Substitutions in a minibinder against ParE

The target is the plasmid stabilization system protein ParE from Hyphomicrobiales. Its binding site combines a short stretch of helix, neighbouring strands and a proline-containing loop.

Target sequence: MKVTVSPDAREYITTEGRYLRARHPGAARQFLDDVKKLRQALSQFPEMGRQTDEMPAPGVLRFVMGSYLVDYEVGEDEVVILKMRHGRQRPPSVEIEDDFDYEDDASRRFDGP

Starting 70-residue minibinder: MTPKEREIAGKLRDDAKWQRYLDGKMAEARAVLAEGGLSDKTRRQWSAYLAYTQELMAENLALRRRVKAQ

Predicted starting complex, target first:
């Protein structure tokens, strides 16, 4: 089943990857690898997440990926990753807003439908 | 079209698809809520879902402004 990443989730992944790379490059590589593995797993096991009271529509699920929460919906022909966010509060890193763009786009061009 | 212009056009097209998706989800939630006959729990769940999809739309519109400004 094809896995589509919403523009918002893609931006979160890019921003989080930059945040981690500035602090711990090994953690950044692990995060991006985890995202890749998650997409592969959702392609094969789209119902592996859990339904929550916040999203009652059929096929809308949440998966916990380490410290991250991933909200996604199982559609007719695809899985759509709606949103990703950190499940716990962590120290803010406000001084990194002016990043010149480590573009090596780990999410690579969005290959969705 | 330049490579940069092509990249921006692709992002705007992806945003437009996303907004149509979210519009569909909001419309579904509004229709369910409008029909009535829901338990209090179910009504609260659909109301929360509507609010969640509205928040996703608002986040995308804010994101789009930042992308265009770059």
């Amino acid at each position: 089943m094809k896995v589509t990443v919403s523009p918002d989730a893609r931006e979160y992944i890019t921003t989080e990857g930059r945040y981690l790379r500035a602090r711990h490059p090994g953690a950044a590589r692990q995060f991006l690898d985890d995202v890749k593995k998650l997409r592969q797993a959702l392609s094969q096991f789209p119902e592996m997440g859990r339904q929550t009271d916040e999203m009652p529509a059929p096929g809308v699920l949440r998966f916990v990926m380490g410290s991250y929460l991933v909200d996604y919906e199982v559609g007719e022909d695809e899985v759509v990753i709606l949103k990703m966010r950190h499940g716990r509060q962590r120290p803010p890193s406000v001084e990194i807003e002016d990043d010149f763009d480590y573009e090596d786009d780990a999410s690579r061009r969005f290959d969705g439908p | 079209m330049t490579p940069k212009e092509r990249e921006i056009a692709g992002k705007l097209r992806d945003d437009a698809k996303w907004q149509r998706y979210l519009d569909g989800k909001m419309a579904e939630a509004r229709a369910v809520l409008a029909e009535g006959g829901l338990s209090d729990k179910t009504r609260r769940q659909w109301s929360a879902y509507l609010a969640y999809t509205q928040e996703l739309m608002a986040e995308n519109l804010a994101l789009r402004r930042r992308v265009k400004a770059q």

All structures are computed, and each substitution's effect is inferred from a prediction of the interface, not measured.

In the starting binder's first helix, Asp14 forms a salt bridge with target Arg10, and Tyr21 hydrogen-bonds to target Glu73 and rests on target Val80. Its second helix runs from the target's loop around Ala57, past target Leu82, to target Asp8 and Glu11. Each candidate is built on and compared with the incumbent, the best design so far.

Asp14Trp is predicted to diminish binding sharply. A bulky, neutral indole cannot replace the aspartate's salt bridge with target Arg10, which may explain why the binder is no longer reliably placed.

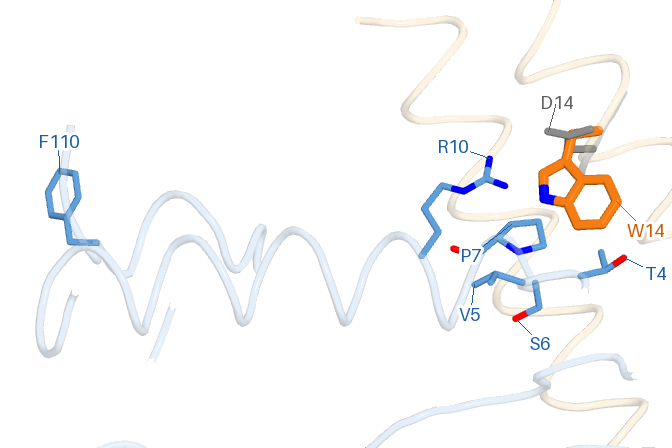
Asp14Trp near target Pro7 and Arg10, with the old side chain gray, the new one orange and target residues blue. These views use one predicted model apiece and draw its polar contacts as dashes; the description keeps to bonds found in a majority of the models.

With Tyr49Glu, the modelled interaction gets much weaker. This second-helix tyrosine lies against target Ala57 and Val60. The candidate's pose is uncertain, but a carboxylate probably suits neither that nonpolar patch nor nearby target Glu73.

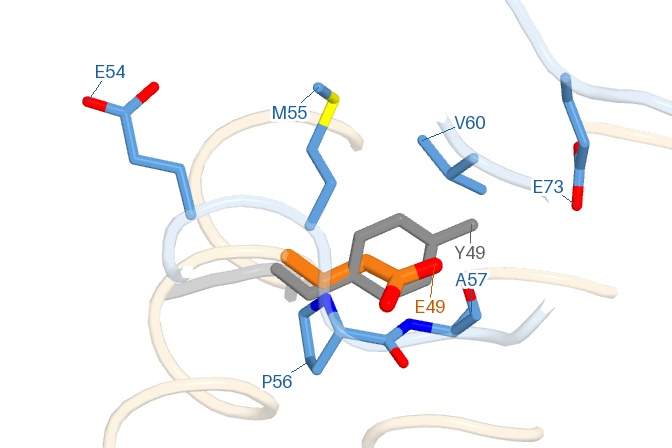
Tyr49Glu, laid onto the earlier pose, with target Ala57, Val60 and Glu73.

Glu55Phe with Glu59Asn greatly weakens the modelled interaction. Binder Glu55 only grazes target Lys83, while binder Glu59 forms a salt bridge with it. Removing both acids may leave that lysine without a partner, although neither substitution is isolated.

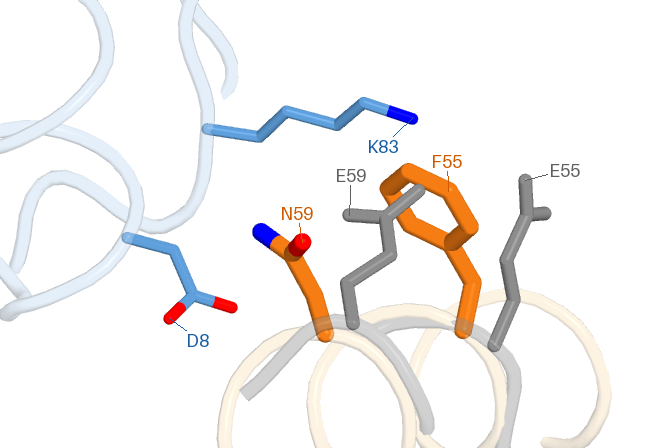
Glu55Phe and Glu59Asn, laid onto the earlier pose, with target Asp8 and Lys83.

Leu56Met is predicted to diminish binding severely. The leucine sits against target Leu82 and Lys83, and methionine yields no dependable pose. A branched side chain may fit this strand surface better than a flexible, linear one.

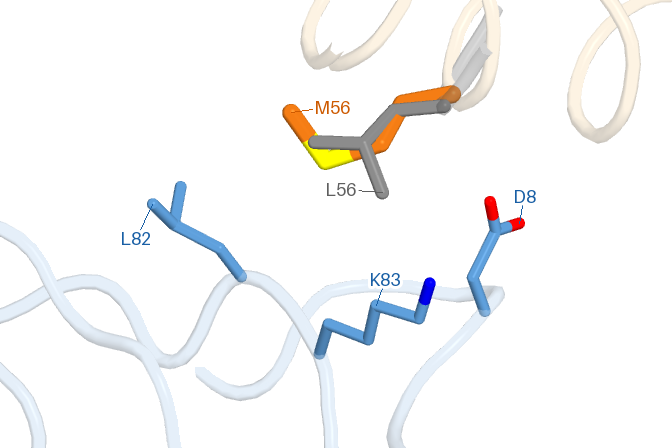
Leu56Met, laid onto the earlier pose, with target Leu82 and Lys83.

With Trp18Tyr, the modelled interaction gets stronger, and this candidate becomes the incumbent. From the first helix, tryptophan covers target Ser6, Pro7, Val80 and Leu82, of which tyrosine keeps Ser6 and Pro7. The smaller ring may sit more comfortably, but the contacts alone do not explain the gain.

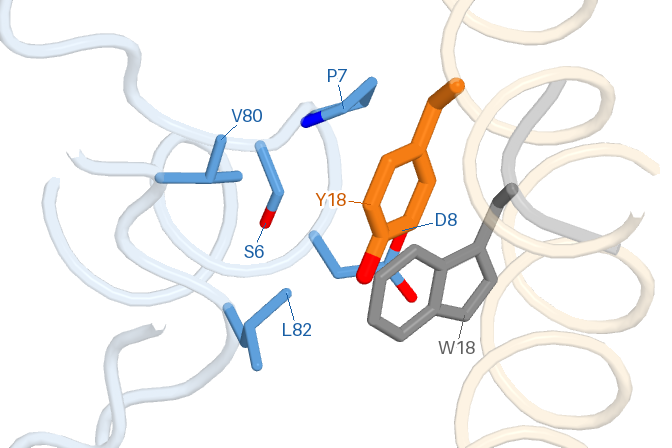
Trp18Tyr with target Ser6, Pro7, Val80 and Leu82.

Glu7Tyr makes the modelled interaction far weaker. The glutamate, early in the first helix, merely brushes target Ser107, too light a contact to explain the loss.

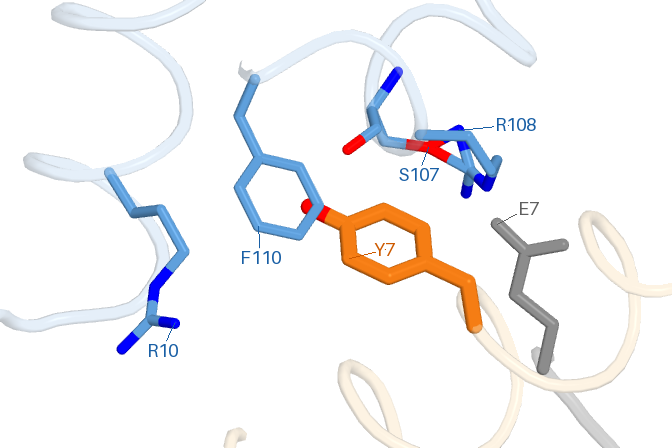
Glu7Tyr, laid onto the earlier pose, with target Ser107 and Arg108.

Tyr52Ile is predicted to diminish binding greatly. This second-helix tyrosine lies against target Met55 and Asp71 and hydrogen-bonds to the latter. Isoleucine lacks both the reach and the hydroxyl, which this incumbent appears to need.

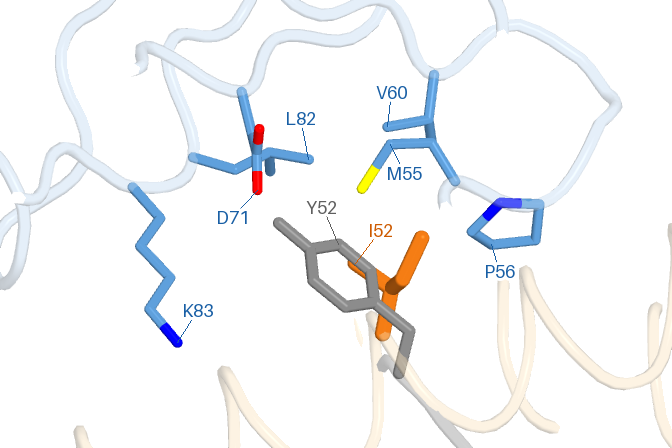
Tyr52Ile, laid onto the earlier pose, with target Met55 and Asp71.

With Lys25Glu, the modelled interaction becomes much weaker. The first-helix lysine makes only marginal contact with target Glu73, but reversing its charge plausibly introduces repulsion.

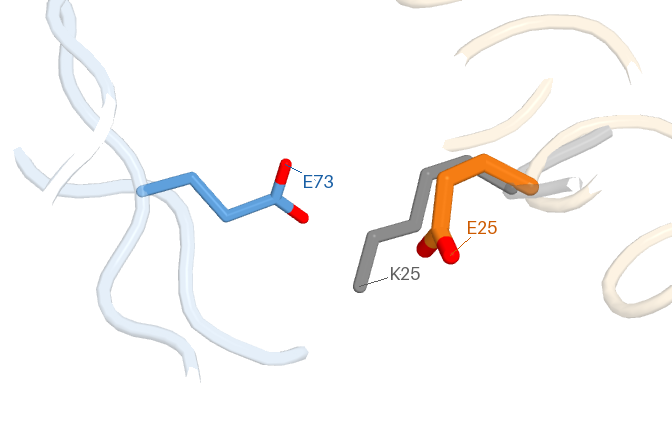
Lys25Glu, laid onto the earlier pose, with target Glu73.

Tyr49Met sharply diminishes predicted binding. In the current incumbent, the tyrosine contacts target Pro56, Pro58, Val60 and Glu73, hydrogen-bonding to that glutamate. Methionine has no side-chain donor, suggesting that nonpolar bulk alone is insufficient here.

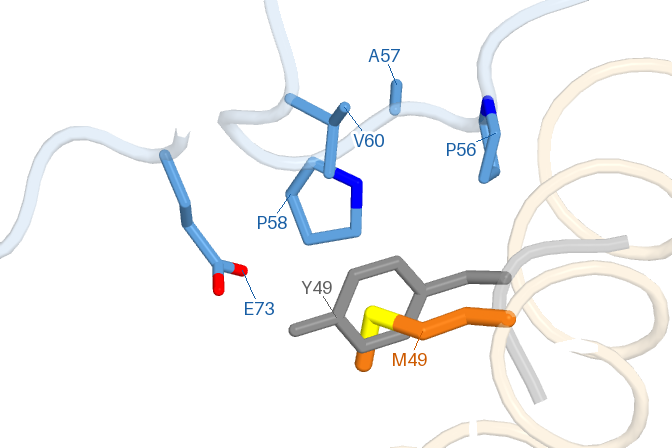
Tyr49Met, laid onto the earlier pose, with target Pro58, Val60 and Glu73.

Tyr49Lys is predicted to boost binding and is carried forward alongside Trp18Tyr. The lysine lies along target Ala57, Pro58 and Val60, hydrogen-bonds to the backbone of target Pro58, and replaces the tyrosine's hydrogen bond to target Glu73 with a salt bridge. Elsewhere, binder Lys25 now also forms a salt bridge with that glutamate, and binder Tyr52 reaches target Val60. A hydrocarbon stem with a positive tip seems well matched to a nonpolar patch beside an acid.

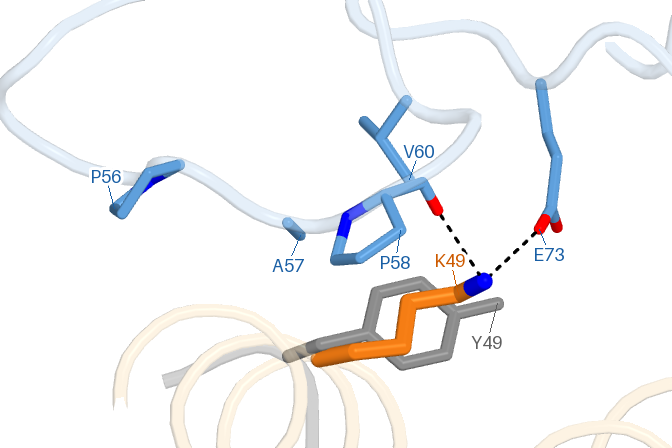
Tyr49Lys with target Ala57, Pro58, Val60 and Glu73.

Trp46Asp leaves the modelled interaction far weaker. The second-helix tryptophan rests on target Pro58. Aromatic rings pair well with proline, and a small, charged aspartate probably cannot supply comparable packing.

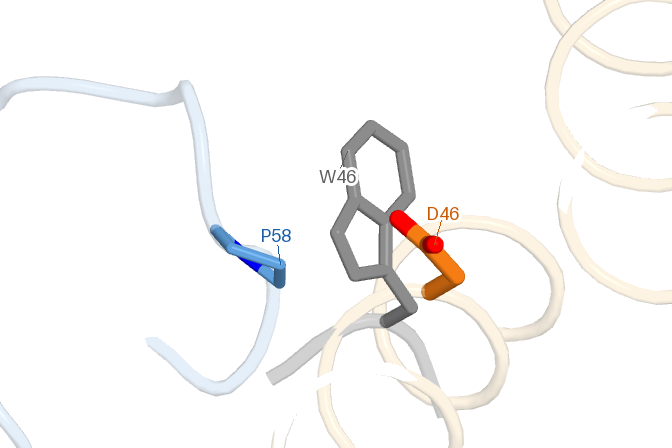
Trp46Asp with target Pro58.

Together, Tyr18His and Lys49Phe are predicted to diminish binding severely. Histidine offers a smaller, more polar ring where tyrosine meets target Ser6 and Pro7, and phenylalanine cannot reproduce the lysine's bonds to target Pro58 and Glu73. No reliable pose emerges, and either substitution could be responsible.

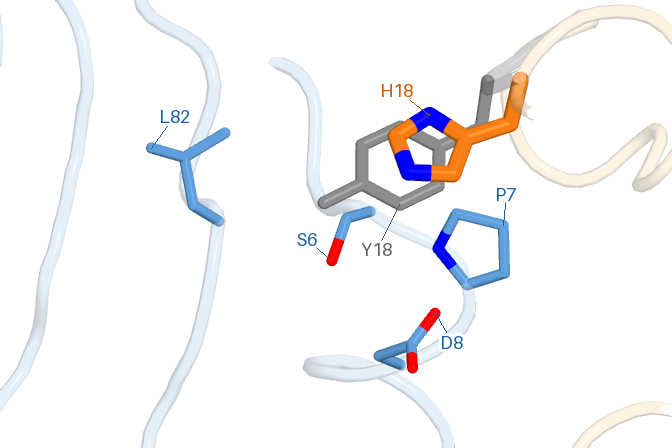
Tyr18His, laid onto the earlier pose, with target Ser6 and Pro7.

Together, Asp15Ile and Tyr52Ile strengthen the modelled interaction, and both enter the incumbent. Binder Ile15 packs against target Pro7, which the aspartate scarcely reaches. Binder Ile52 keeps target Met55 but gives up target Val60 and Asp71. Meanwhile, binder Lys11 gains a salt bridge with target Glu11, and binder Asn60 loses its hydrogen bond to target Asp8. Tyr52Ile alone fares badly in the earlier candidate, so the new packing may compensate for it. However, binder Lys49 has also arrived since then, and neither substitution can take sole credit.

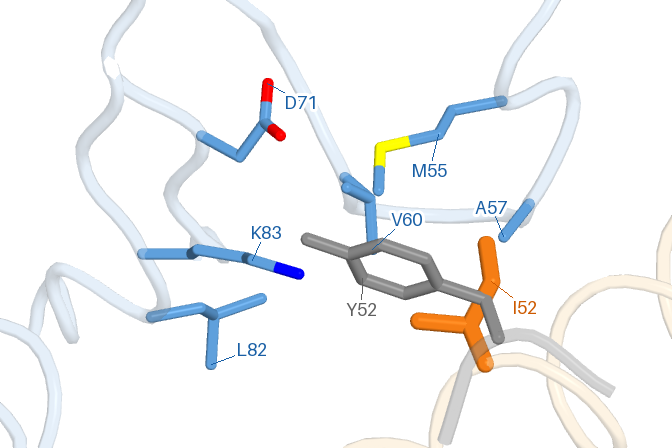
Tyr52Ile with target Met55, Val60 and Asp71.

Glu59Gln leaves predicted binding essentially unchanged and is not retained. Glutamine gives up the salt bridge with target Lys83 but also removes a negative charge close to target Asp8, and these effects may cancel. The bridge from binder Lys11 to target Glu11 also disappears.

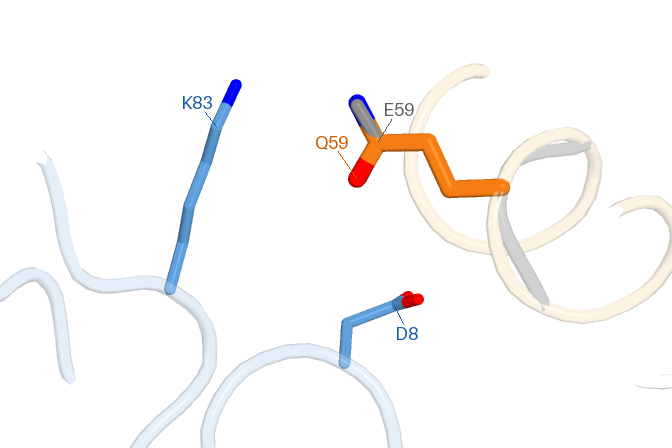
Glu59Gln, with the old binder laid onto the new pose, near target Asp8 and Lys83.

With Gln45Arg, the modelled interaction is about as strong as before, so the incumbent stands. The pose shifts, but both side chains lean on target Pro58, and the added charge brings no apparent benefit.

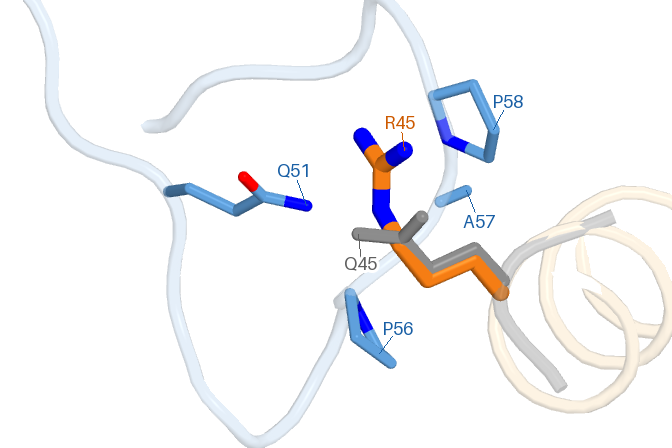
Gln45Arg with target Gln51 and Pro58.

Tyr18Phe with Asn60Phe is predicted to diminish binding greatly. The first removes the hydroxyl from a ring that now contacts target Ser6, Pro7 and Leu82. The second adds bulk where asparagine only skims target Pro7 and Asp8. Either the missing hydroxyl or crowding could account for the loss.

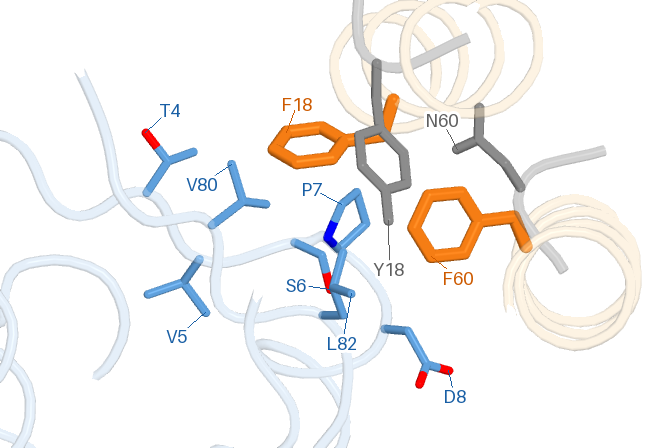
Tyr18Phe and Asn60Phe with target Ser6, Pro7, Asp8 and Leu82.

Tyr18Ile makes the modelled interaction much weaker. Isoleucine still meets target Ser6 and Pro7 but no longer reaches target Leu82. Binder Lys17 gains a salt bridge with target Glu78, while binder Lys11 and Lys25 lose theirs with target Glu11 and Glu73. The tyrosine may therefore help to position the whole first helix.

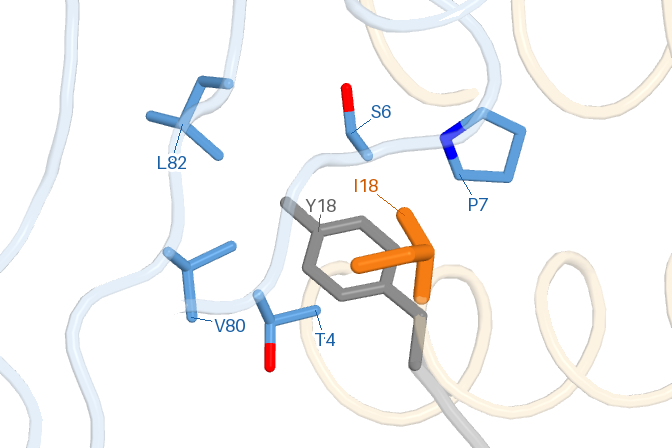
Tyr18Ile with target Ser6, Pro7 and Leu82.

Combining Tyr18Trp and Asn60Leu sharply diminishes predicted binding. Tryptophan spreads over target Thr4 to Pro7 and Val80 but leaves target Leu82, and leucine settles on target Pro7. Binder Lys25 loses its packing against target Glu73. The result agrees with the earlier preference for tyrosine over tryptophan, although the leucine's share is unknown.

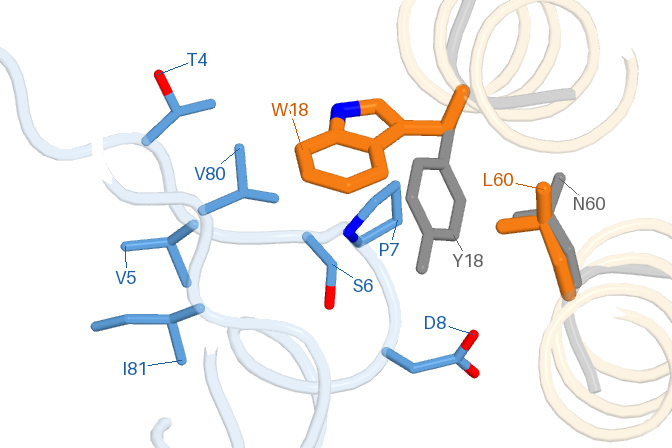
Tyr18Trp and Asn60Leu, with the old binder laid onto the new pose, near target Thr4, Pro7 and Val80.

The best design overall carries Asp15Ile, Trp18Tyr, Tyr49Lys and Tyr52Ile. Its modelled interaction is far stronger than that of the starting design, and its interface is predicted with confidence.

Final sequence: MTPKEREIAGKLRDIAKYQRYLDGKMAEARAVLAEGGLSDKTRRQWSAKLAITQELMAENLALRRRVKAQ

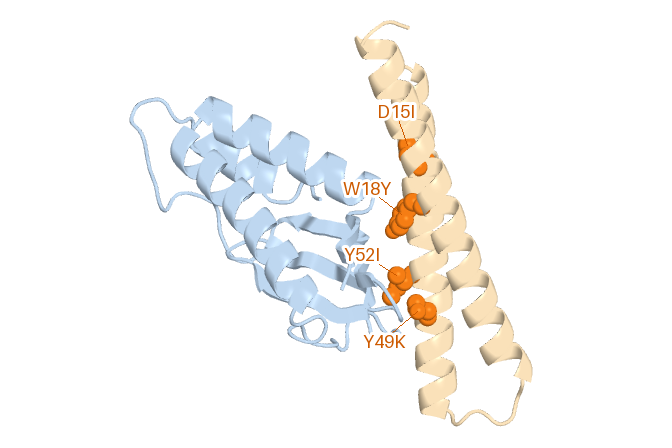
The final complex, with the target pale blue, the binder pale orange and side chains that differ from the start as orange spheres.

On the binder's first helix, the predictions favor an acid at position 14 for target Arg10 and tyrosine at 18 over target Ser6 and Pro7. Around target Glu73 they favor donors and positive charge, supplied by binder Tyr21, Lys25 and especially Lys49. On the second helix they favor tryptophan at 46 against target Pro58 and leucine at 56 against target Leu82. Isoleucines at binder positions 15 and 52 are supported only as a pair, in the presence of Lys49.

Binder position 45 tolerates arginine and 59 tolerates glutamine, although keeping an acid near target Lys83 seems prudent. The predictions disfavor acids at binder positions 25, 46 and 49, methionine at 49 or 56, tyrosine at 7, and isoleucine or tryptophan at 18. Large nonpolar residues at binder position 60 are also suspect, though they appear only in paired substitutions.